Designing a nanobody against an HI0074 family subunit

The target, an HI0074 family nucleotidyltransferase substrate-binding subunit from Negativicutes, or possibly one domain of it: MIQRFEFSFELIWKCAKEHLYVQDGIDAASPKKVIRACRETGLLSEAETEQALKMVDDRNLTTHIYDEAFAASLIGRFPEYDAVMHSWLEKLK

The starting binder, a 121-residue nanobody: QVQLQESGGGLVQPGGSLRLSCAASGRIDSDADMSWFRQAPGKEREFVAVAYSDGSRTFYADSVQGRFTVSRDDAKNTVYLQMNSLKPEDTAVYYCAILVYDRRGFSPLYWGQGTQVTVSA

Predicted starting complex, target first:
Amino acid sequence: MIQRFEFSFELIWKCAKEHLYVQDGIDAASPKKVIRACRETGLLSEAETEQALKMVDDRNLTTHIYDEAFAASLIGRFPEYDAVMHSWLEKLK
Amino acid sequence: QVQLQESGGGLVQPGGSLRLSCAASGRIDSDADMSWFRQAPGKEREFVAVAYSDGSRTFYADSVQGRFTVSRDDAKNTVYLQMNSLKPEDTAVYYCAILVYDRRGFSPLYWGQGTQVTVSA
Repeated sequence: MIQRFEFSFELIWKCAKEHLYVQDGIDAASPKKVIRACRETGLLSEAETEQALKMVDDRNLTTHIYDEAFAASLIGRFPEYDAVMHSWLEKLK
Repeated sequence: QVQLQESGGGLVQPGGSLRLSCAASGRIDSDADMSWFRQAPGKEREFVAVAYSDGSRTFYADSVQGRFTVSRDDAKNTVYLQMNSLKPEDTAVYYCAILVYDRRGFSPLYWGQGTQVTVSA
């Protein structure tokens, strides 16, 4: 469940990183830099960018935090995160 | 490699306050998150607070919400934990932790050595 989120997000932001390099000549060095470049190049809307940045924050803590409230809150955000990831992936084709 | 140095721990009475500091040496990506964990004797290490790299966003464990405030000074590569209204249950070794990004993606979470906080009458 949370592991699936971690895996999916890692694949998509890394796919975006390669897309930015190949298509736009942009070499973004971190997930947040990739996400901000996606906003600037039209691959993410402003609202999607806010959600994607939250995904980075959540991803960073998933392997280092063992907190029931955090886990429940993260699972509650999955429907919104899934929608953003699907939209983002469609634009990276 | 990043090295973390914690300070500010000590002995305090219930209801008192302490401010912990953690200074990082070495290169810190501006996108790094800075966080605090704690470990009481005989218990597993637990999350306390995080200051996200995007400025004012923070997250707290329920047990400290409203009593603790995390903040960061990026110019000094330092994260702080202001602990108010301390309770005996807050007694623990407090650790800071930093996740550092590099050009290849996520970097591992770095840990400090810990500073002891003791709350007792």

The site is mostly helical. It includes a target stretch from Val56 to His64, a basic patch around Lys32, a patch around Trp13 and Lys17, and a nonpolar surface at Ile65 and Phe70. Numbering is sequential along each chain, not an antibody scheme, and CDR1 to CDR3 are the binder's recognition loops. All structures and outcomes here are computed, and none has been checked by experiment. Each step changes the binder and is compared with the baseline, the best design so far.

Step 1. Problem: What does Arg57Leu do in CDR2? Solution: It scores below the baseline and is dropped. Binder Arg57 forms a salt bridge with target Asp57, whereas the leucine variant cannot be placed with confidence. A purely nonpolar side chain may be a poor neighbor for this acid.

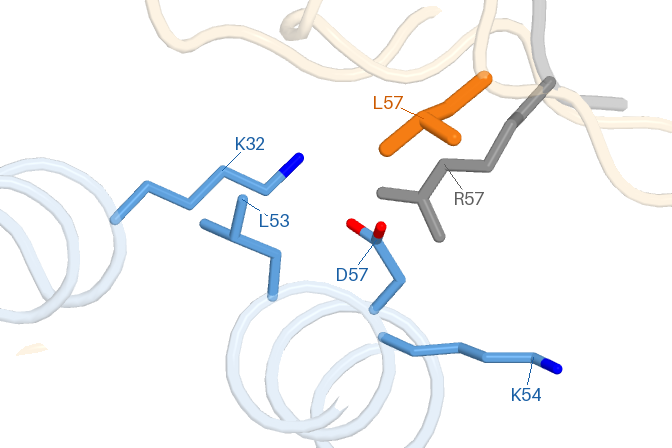
Arg57Leu near target Lys32, Leu53, Lys54 and Asp57, with the old side chain gray, the new one orange and target residues blue. Throughout, dashed lines are the polar contacts of just the one model drawn; the text follows the consensus of the predictions, so the two can differ.

Step 2. Problem: How do Asp33Tyr in CDR1 and Phe59Tyr in CDR2 fare together? Solution: The modelled interaction gets stronger, and both enter the baseline. Binder Asp33 hydrogen-bonds to target Asn60 but sits near the like-charged Asp57. Tyr33 hydrogen-bonds to both and packs against them and Leu61, plausibly turning repulsion into a good fit. Binder Tyr59 still rests on target Phe70, adding hydrogen bonds to its backbone and to Asp67. The two contributions cannot be separated.

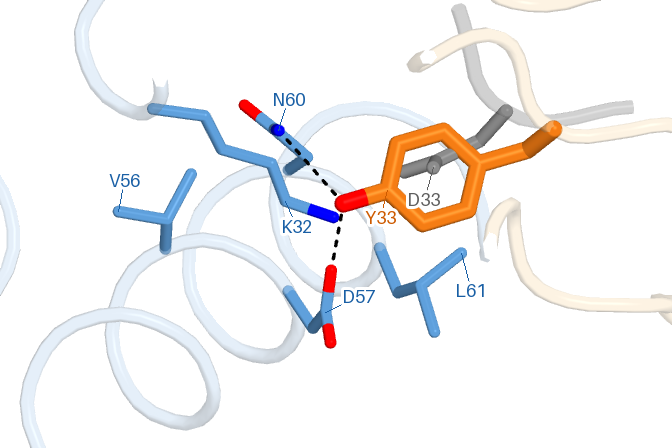
Asp33Tyr with target Lys32, Val56, Asp57, Asn60 and Leu61.

Step 3. Problem: What follows from reversing a CDR3 charge with Arg104Glu? Solution: The score holds about level, so the baseline stays. Arginine only grazes target Trp13 and glutamate finds no lasting partner, so charge here seems to matter little in this version of the loop.

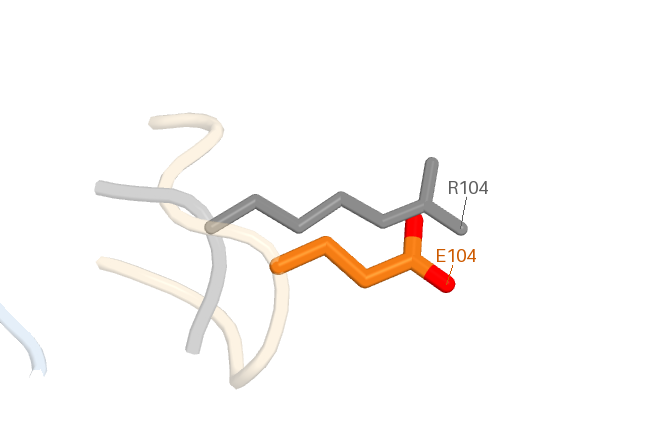
Arg104Glu, with no target residue close enough to draw.

Step 4. Problem: How does CDR2 respond to Val50Trp, Ser53Tyr and Arg57Gln? Solution: A large predicted loss rules the set out. In the baseline, Val50 packs against target Leu61 and Ile65, Ser53 hydrogen-bonds to target Lys32, and Arg57 pairs with target Asp57. The variant has no reliable placement, so crowding by the bulky rings is only a possibility.

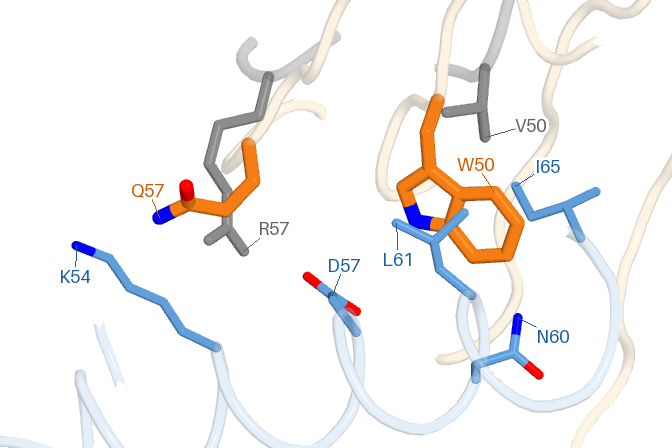
Val50Trp and Arg57Gln with target Lys54, Asp57, Asn60, Leu61 and Ile65.

Step 5. Problem: What about Asp29Glu, Tyr52Trp and Arg103Tyr, one in each loop? Solution: They score far below the baseline and are discarded. Beforehand, Asp29 pairs with target Lys33, Tyr52 lies against target Asp57 and Leu61, and Arg103 brushes target Ala29. Afterwards the pose is uncertain. Tryptophan may not fit where tyrosine does, but any of the changes could be responsible.

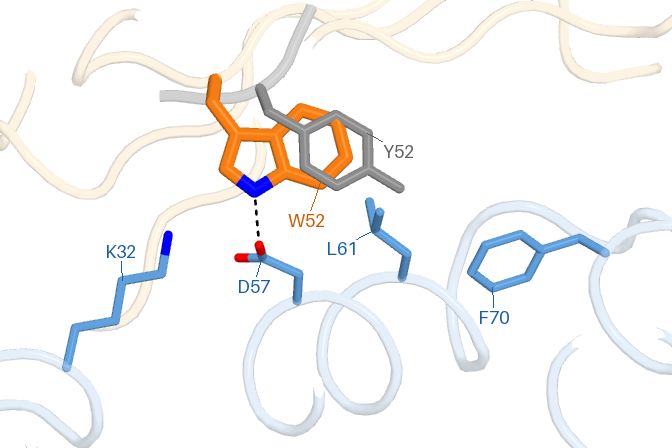
Tyr52Trp with target Lys32, Asp57, Leu61 and Phe70.

Step 6. Problem: Where do Asp31Thr, Tyr33Asp, Tyr59Phe and Arg104Gly lead? Solution: The modelled interaction gets much weaker, and none is kept. No trustworthy pose emerges. The set undoes step 2, putting an acid back at the position facing target Asp57, and removes the charge that pairs binder Asp31 with target Lys33 and Arg36. Either could hurt; Arg104 has little contact to lose.

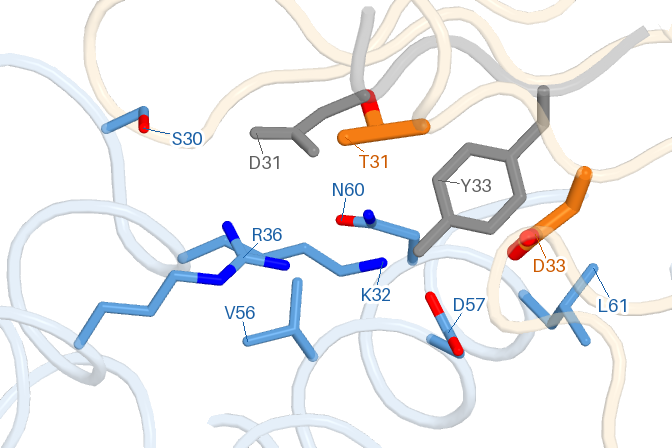
Tyr33Asp and Asp31Thr with target Ser30, Lys32, Arg36, Asp57, Asn60 and Leu61.

Step 7. Problem: What comes of the conservative pair Tyr52Phe and Arg103Lys? Solution: The predicted loss is large, and the baseline stands. The variant's position on the target is unclear. Binder Tyr52 packs on target Asp57 and Leu61 while Arg103 hardly reaches the target, which casts suspicion on the missing hydroxyl. That hydroxyl shows no hydrogen bond to the target, however, so the contacts leave the result unexplained.

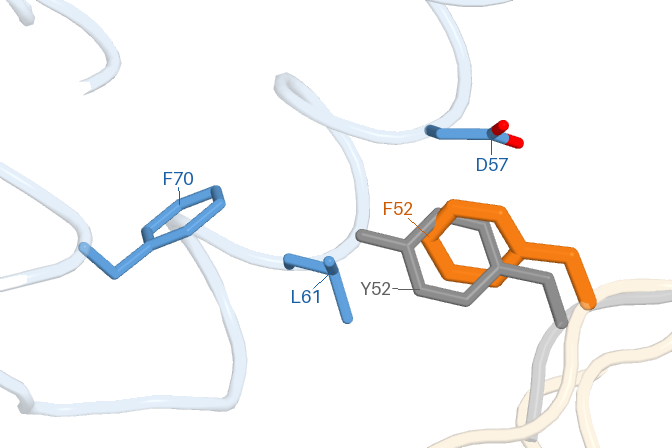
Tyr52Phe with target Asp57, Leu61 and Phe70.

Step 8. Problem: What does a methyl group do in CDR3, through Gly105Ala? Solution: It scores about the same and is not adopted. Glycine skims target Trp13, Ala29 and Pro31. Alanine makes a backbone hydrogen bond to target Arg59, and binder Phe37 and Tyr59 gain packing on target Ile65. Extra contacts need not improve a prediction.

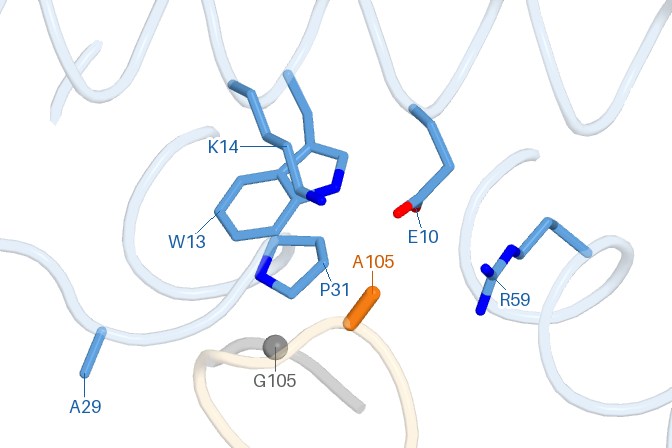
Gly105Ala with target Glu10, Trp13, Lys14, Ala29, Pro31 and Arg59.

Step 9. Problem: How do Asp29Phe, Asp31Thr, Tyr33Asp and Tyr59Phe perform? Solution: The variant scores far below the baseline and is set aside. Its pose is unresolved. It gives up the acids that pair with target Lys33 and Arg36, along with the tyrosines from step 2. The overlap with step 6 points toward the shared changes without singling one out.

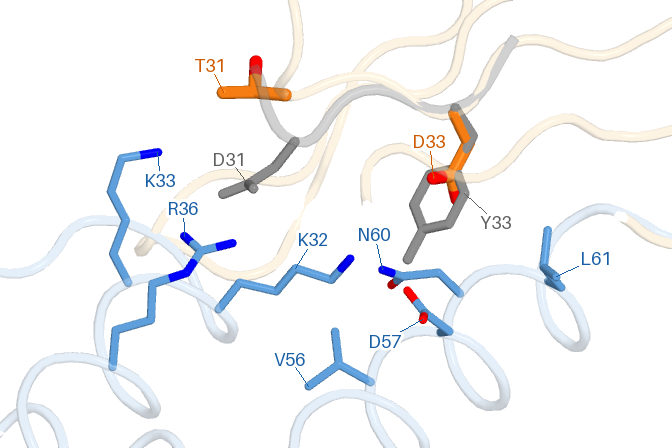
Tyr33Asp and Asp31Thr, laid onto the earlier design's pose, with target Lys32, Lys33, Arg36, Asp57, Asn60 and Leu61.

Step 10. Problem: What happens when CDR3 takes Leu99Met, Tyr101Ala, Arg104Glu and Phe106Pro? Solution: A predicted gain makes this the baseline. Met99 keeps leucine's packing on target His64 and also reaches Asn60 and Leu61. Ala101 gives up tyrosine's packing on target Ser30 to Lys32 and Asn60, but hydrogen-bonds to Asn60 through its backbone. Binder Asp102 now engages target Ser30 and Lys32, while binder Asp31 loses its salt bridge to target Arg36. Glu104 packs on target Trp13 and pairs with Lys17; position 106 has no steady contact either way. Since Arg104Glu alone is neutral, the loop probably resettles as a whole.

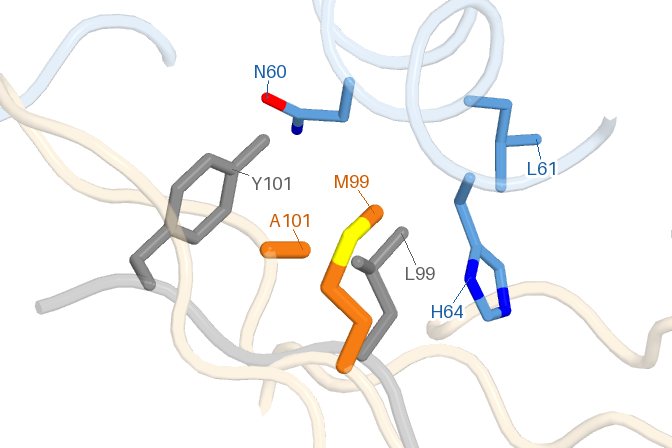
Tyr101Ala and Leu99Met with target Asn60, Leu61 and His64, the old binder laid onto the new pose.

Step 11. Problem: What is the effect of Ser35Gln, Ser53Asp and Ala97Asp? Solution: The modelled interaction weakens, so they are left behind. Binder Ser35 and Ser53 hydrogen-bond to target His64 and Lys32 respectively, and Ala97 lightly touches His64. Gln35 only grazes that histidine, and neither aspartate holds a contact. Small side chains may fit these spots better.

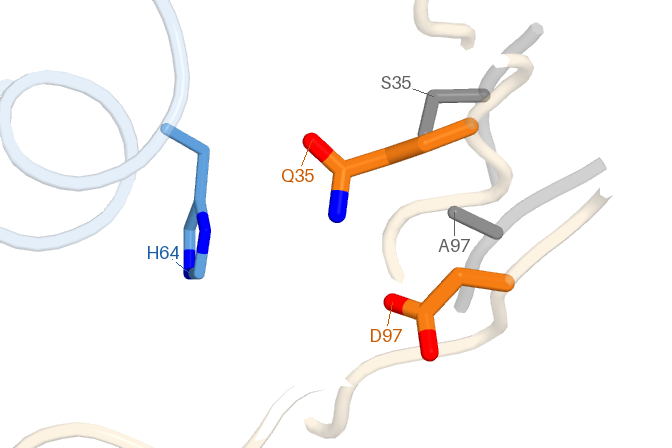
Ser35Gln and Ala97Asp with target His64.

Step 12. Problem: How do Asp31Tyr, Tyr33Leu and Arg57Tyr compare? Solution: They score below the baseline and are not retained. Tyr31 gains packing on target Lys32 and Arg36, and Tyr57 trades the salt bridge with target Asp57 for contact with Arg77. Leu33 still packs on target Asp57 and Leu61 but cannot make tyrosine's hydrogen bonds, and binder Ala101 loses its bond to target Asn60. These polar losses may outweigh the new contacts.

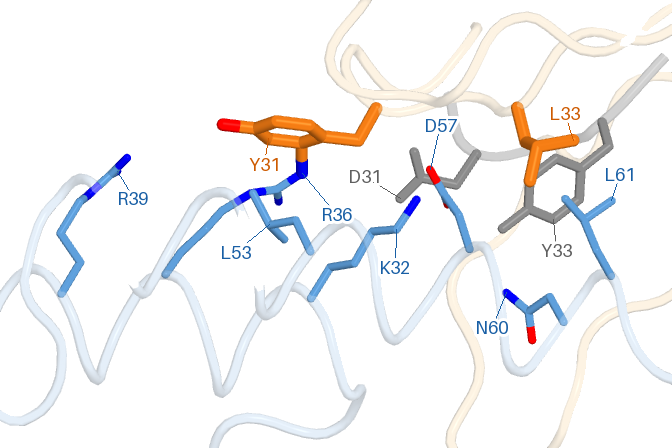
Tyr33Leu and Asp31Tyr with target Lys32, Arg36, Asp57, Asn60 and Leu61.

Step 13. Problem: What does an acid do in CDR3, through Gly105Asp? Solution: It scores above the baseline and is carried forward. Glycine has no steady contact, and aspartate only brushes target Lys14 and Arg59. Its neighbors gain more: Glu104 makes a backbone hydrogen bond to target Arg59, and Pro106 packs on target Arg59 and Thr63. The acid may draw the loop toward these basic residues, or restrain it.

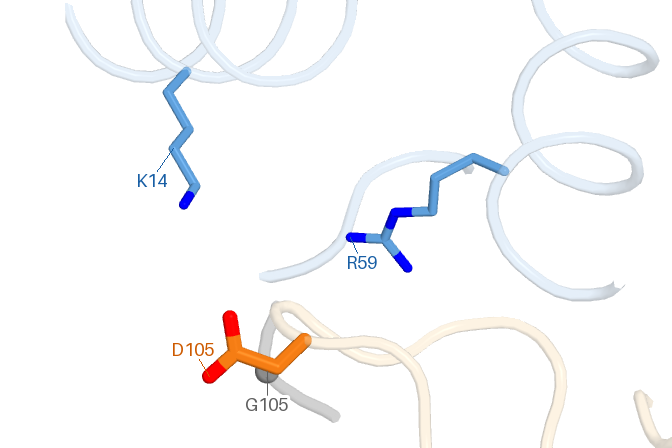
Gly105Asp with target Lys14 and Arg59.

Step 14. Problem: What results from Tyr52Ser in CDR2 with Ser107Thr in CDR3? Solution: The modelled interaction becomes far weaker, and both are rejected. Thr107 preserves serine's backbone hydrogen bond to target His64, but Ser52 loses the ring's packing on target Asp57 and Leu61. Binder Tyr33 and Tyr59 also lose hydrogen bonds, suggesting that Tyr52 helps seat this whole face.

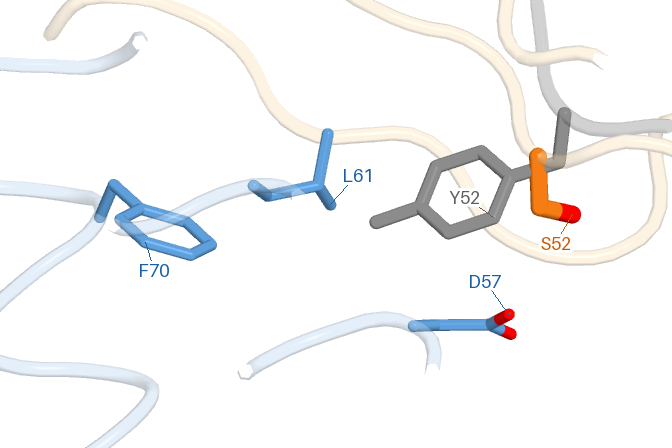
Tyr52Ser with target Asp57, Leu61 and Phe70.

Step 15. Problem: How do Arg57Ser, Tyr59Phe and Arg103Thr work out? Solution: Together they bring a predicted gain and join the baseline. Ser57 has no lasting contact, so the salt bridge to target Asp57 is dispensable here. Phe59 exchanges tyrosine's hydrogen bonds for broader packing across target Ala69, Phe70 and Ser73. Thr103 keeps the backbone hydrogen bond to target Arg59. Better ring packing or less positive charge could explain the gain.

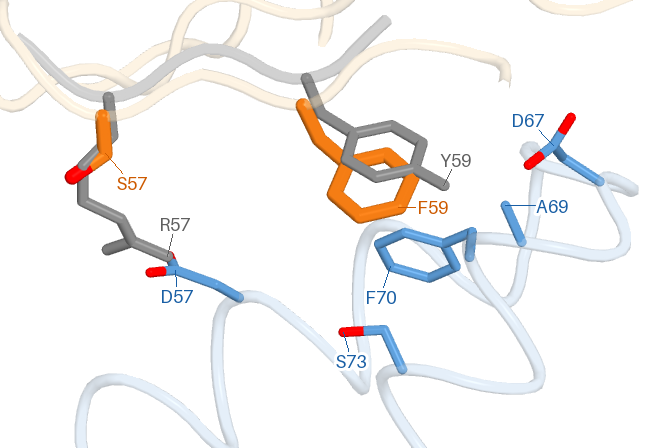
Tyr59Phe and Arg57Ser with target Asp57, Asp67, Ala69, Phe70 and Ser73.

Step 16. Problem: What does Phe59Ile do by itself in CDR2? Solution: The score falls below the baseline, so phenylalanine stays. Isoleucine still packs on target Phe70 but no longer on Ala69 or Ser73. A flat ring seems to cover this surface better than a branched chain.

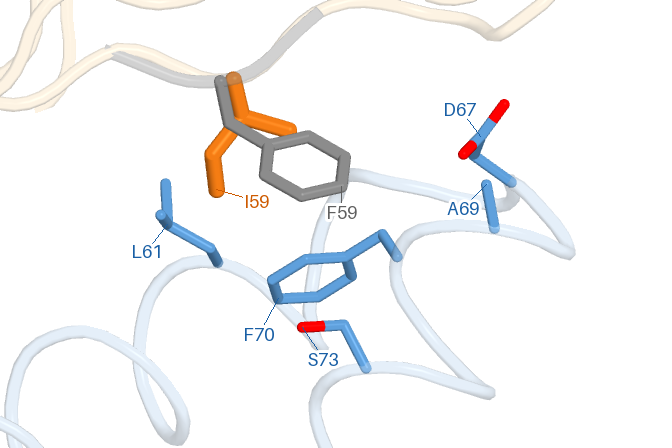
Phe59Ile with target Leu61, Asp67, Ala69, Phe70 and Ser73.

Step 17. Problem: What happens with Glu104Asn and Asp105Gly in CDR3? Solution: The result is a predicted loss, and the acids remain. Asn104 keeps the contacts with target Trp13 and Arg59 but loses the salt bridge to Lys17, while Gly105 no longer brushes target Lys14. Together with step 13, this suggests that negative charge suits the patch.

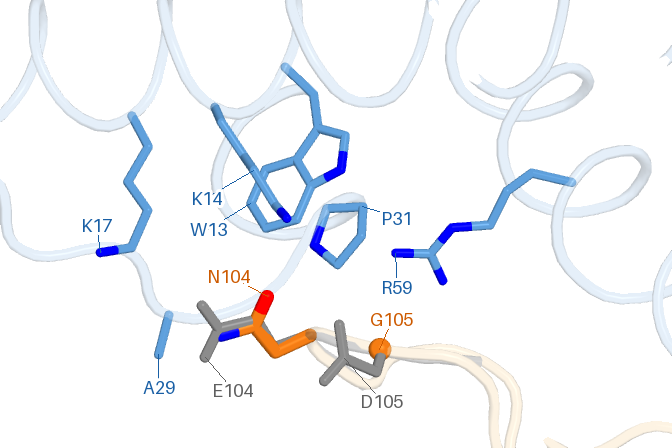
Glu104Asn and Asp105Gly with target Trp13, Lys14, Lys17 and Arg59.

Step 18. Problem: How does the design take Asp31Gln and Phe59Tyr? Solution: The modelled interaction gets weaker, and neither is adopted. Gln31 loses aspartate's salt bridge, by now to target Lys32. Tyr59 regains its hydrogen bonds to target Asp67 and Phe70 but gives up packing on Ala69 and Ser73. Either change might account for the drop.

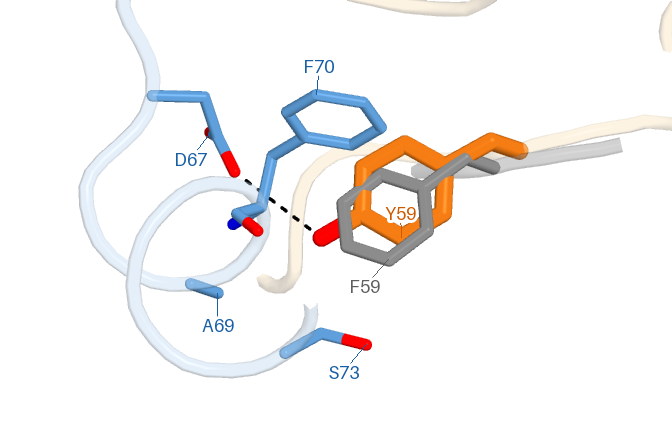
Phe59Tyr with target Asp67, Ala69, Phe70 and Ser73.

Step 19. Problem: What do Ala101Met and Leu109Lys do in CDR3? Solution: They score far below the baseline, which is retained. Met101 keeps the backbone bond to target Asn60 and adds packing there, and Lys109 packs on target His64 as leucine does. However, binder Thr103 and Glu104 lose their backbone bonds to target Arg59. Added bulk or charge may displace the loop.

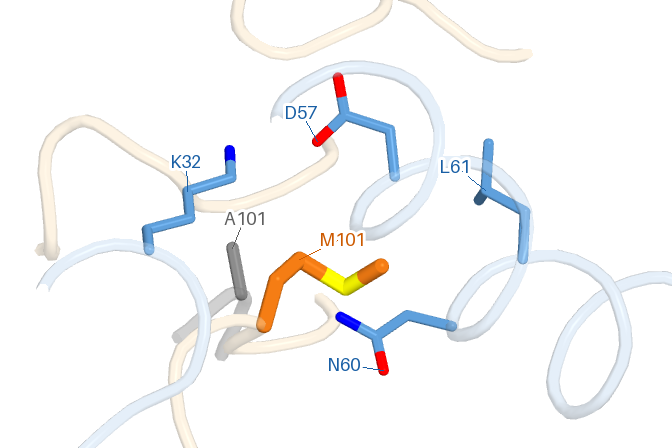
Ala101Met with target Lys32, Asp57, Asn60 and Leu61.

The best design comes from step 15. It scores far above the start and has a confidently modelled interface. It carries Asp33Tyr, Arg57Ser, Leu99Met, Tyr101Ala, Arg103Thr, Arg104Glu, Gly105Asp and Phe106Pro, with position 59 back at phenylalanine.

Its sequence: QVQLQESGGGLVQPGGSLRLSCAASGRIDSDAYMSWFRQAPGKEREFVAVAYSDGSSTFYADSVQGRFTVSRDDAKNTVYLQMNSLKPEDTAVYYCAIMVADTEDPSPLYWGQGTQVTVSA

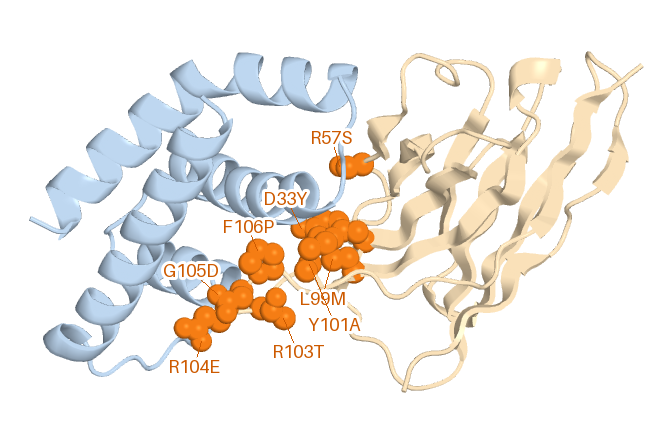
The whole final complex, with the target pale blue, the binder pale orange and side chains that differ from the start as orange spheres.

The predictions favor aromatic cover for the center of the site: tyrosines at binder positions 33 and 52 against target Asp57 and Leu61, with Tyr33 also hydrogen-bonding to Asp57 and Asn60, and phenylalanine at binder position 59 over target Phe70. Around the edges they favor acids, with binder Asp31 and Asp102 near target Lys32, and binder Glu104 and Asp105 facing target Lys17, Lys14 and Arg59. CDR3 does best when its backbone reaches target Arg59, Asn60 and His64, with a small residue at 101 and nonpolar Met99 and Leu109 against the histidine.

The predictions argue against an acid or leucine at binder position 33, replacing Tyr52, isoleucine at 59, enlarging the residues at 35, 50, 53 and 97, and stripping acids that face the target's basic patches. Most of these changes are tested only in groups, so the evidence for any single residue is clearest for Phe59 and Asp105.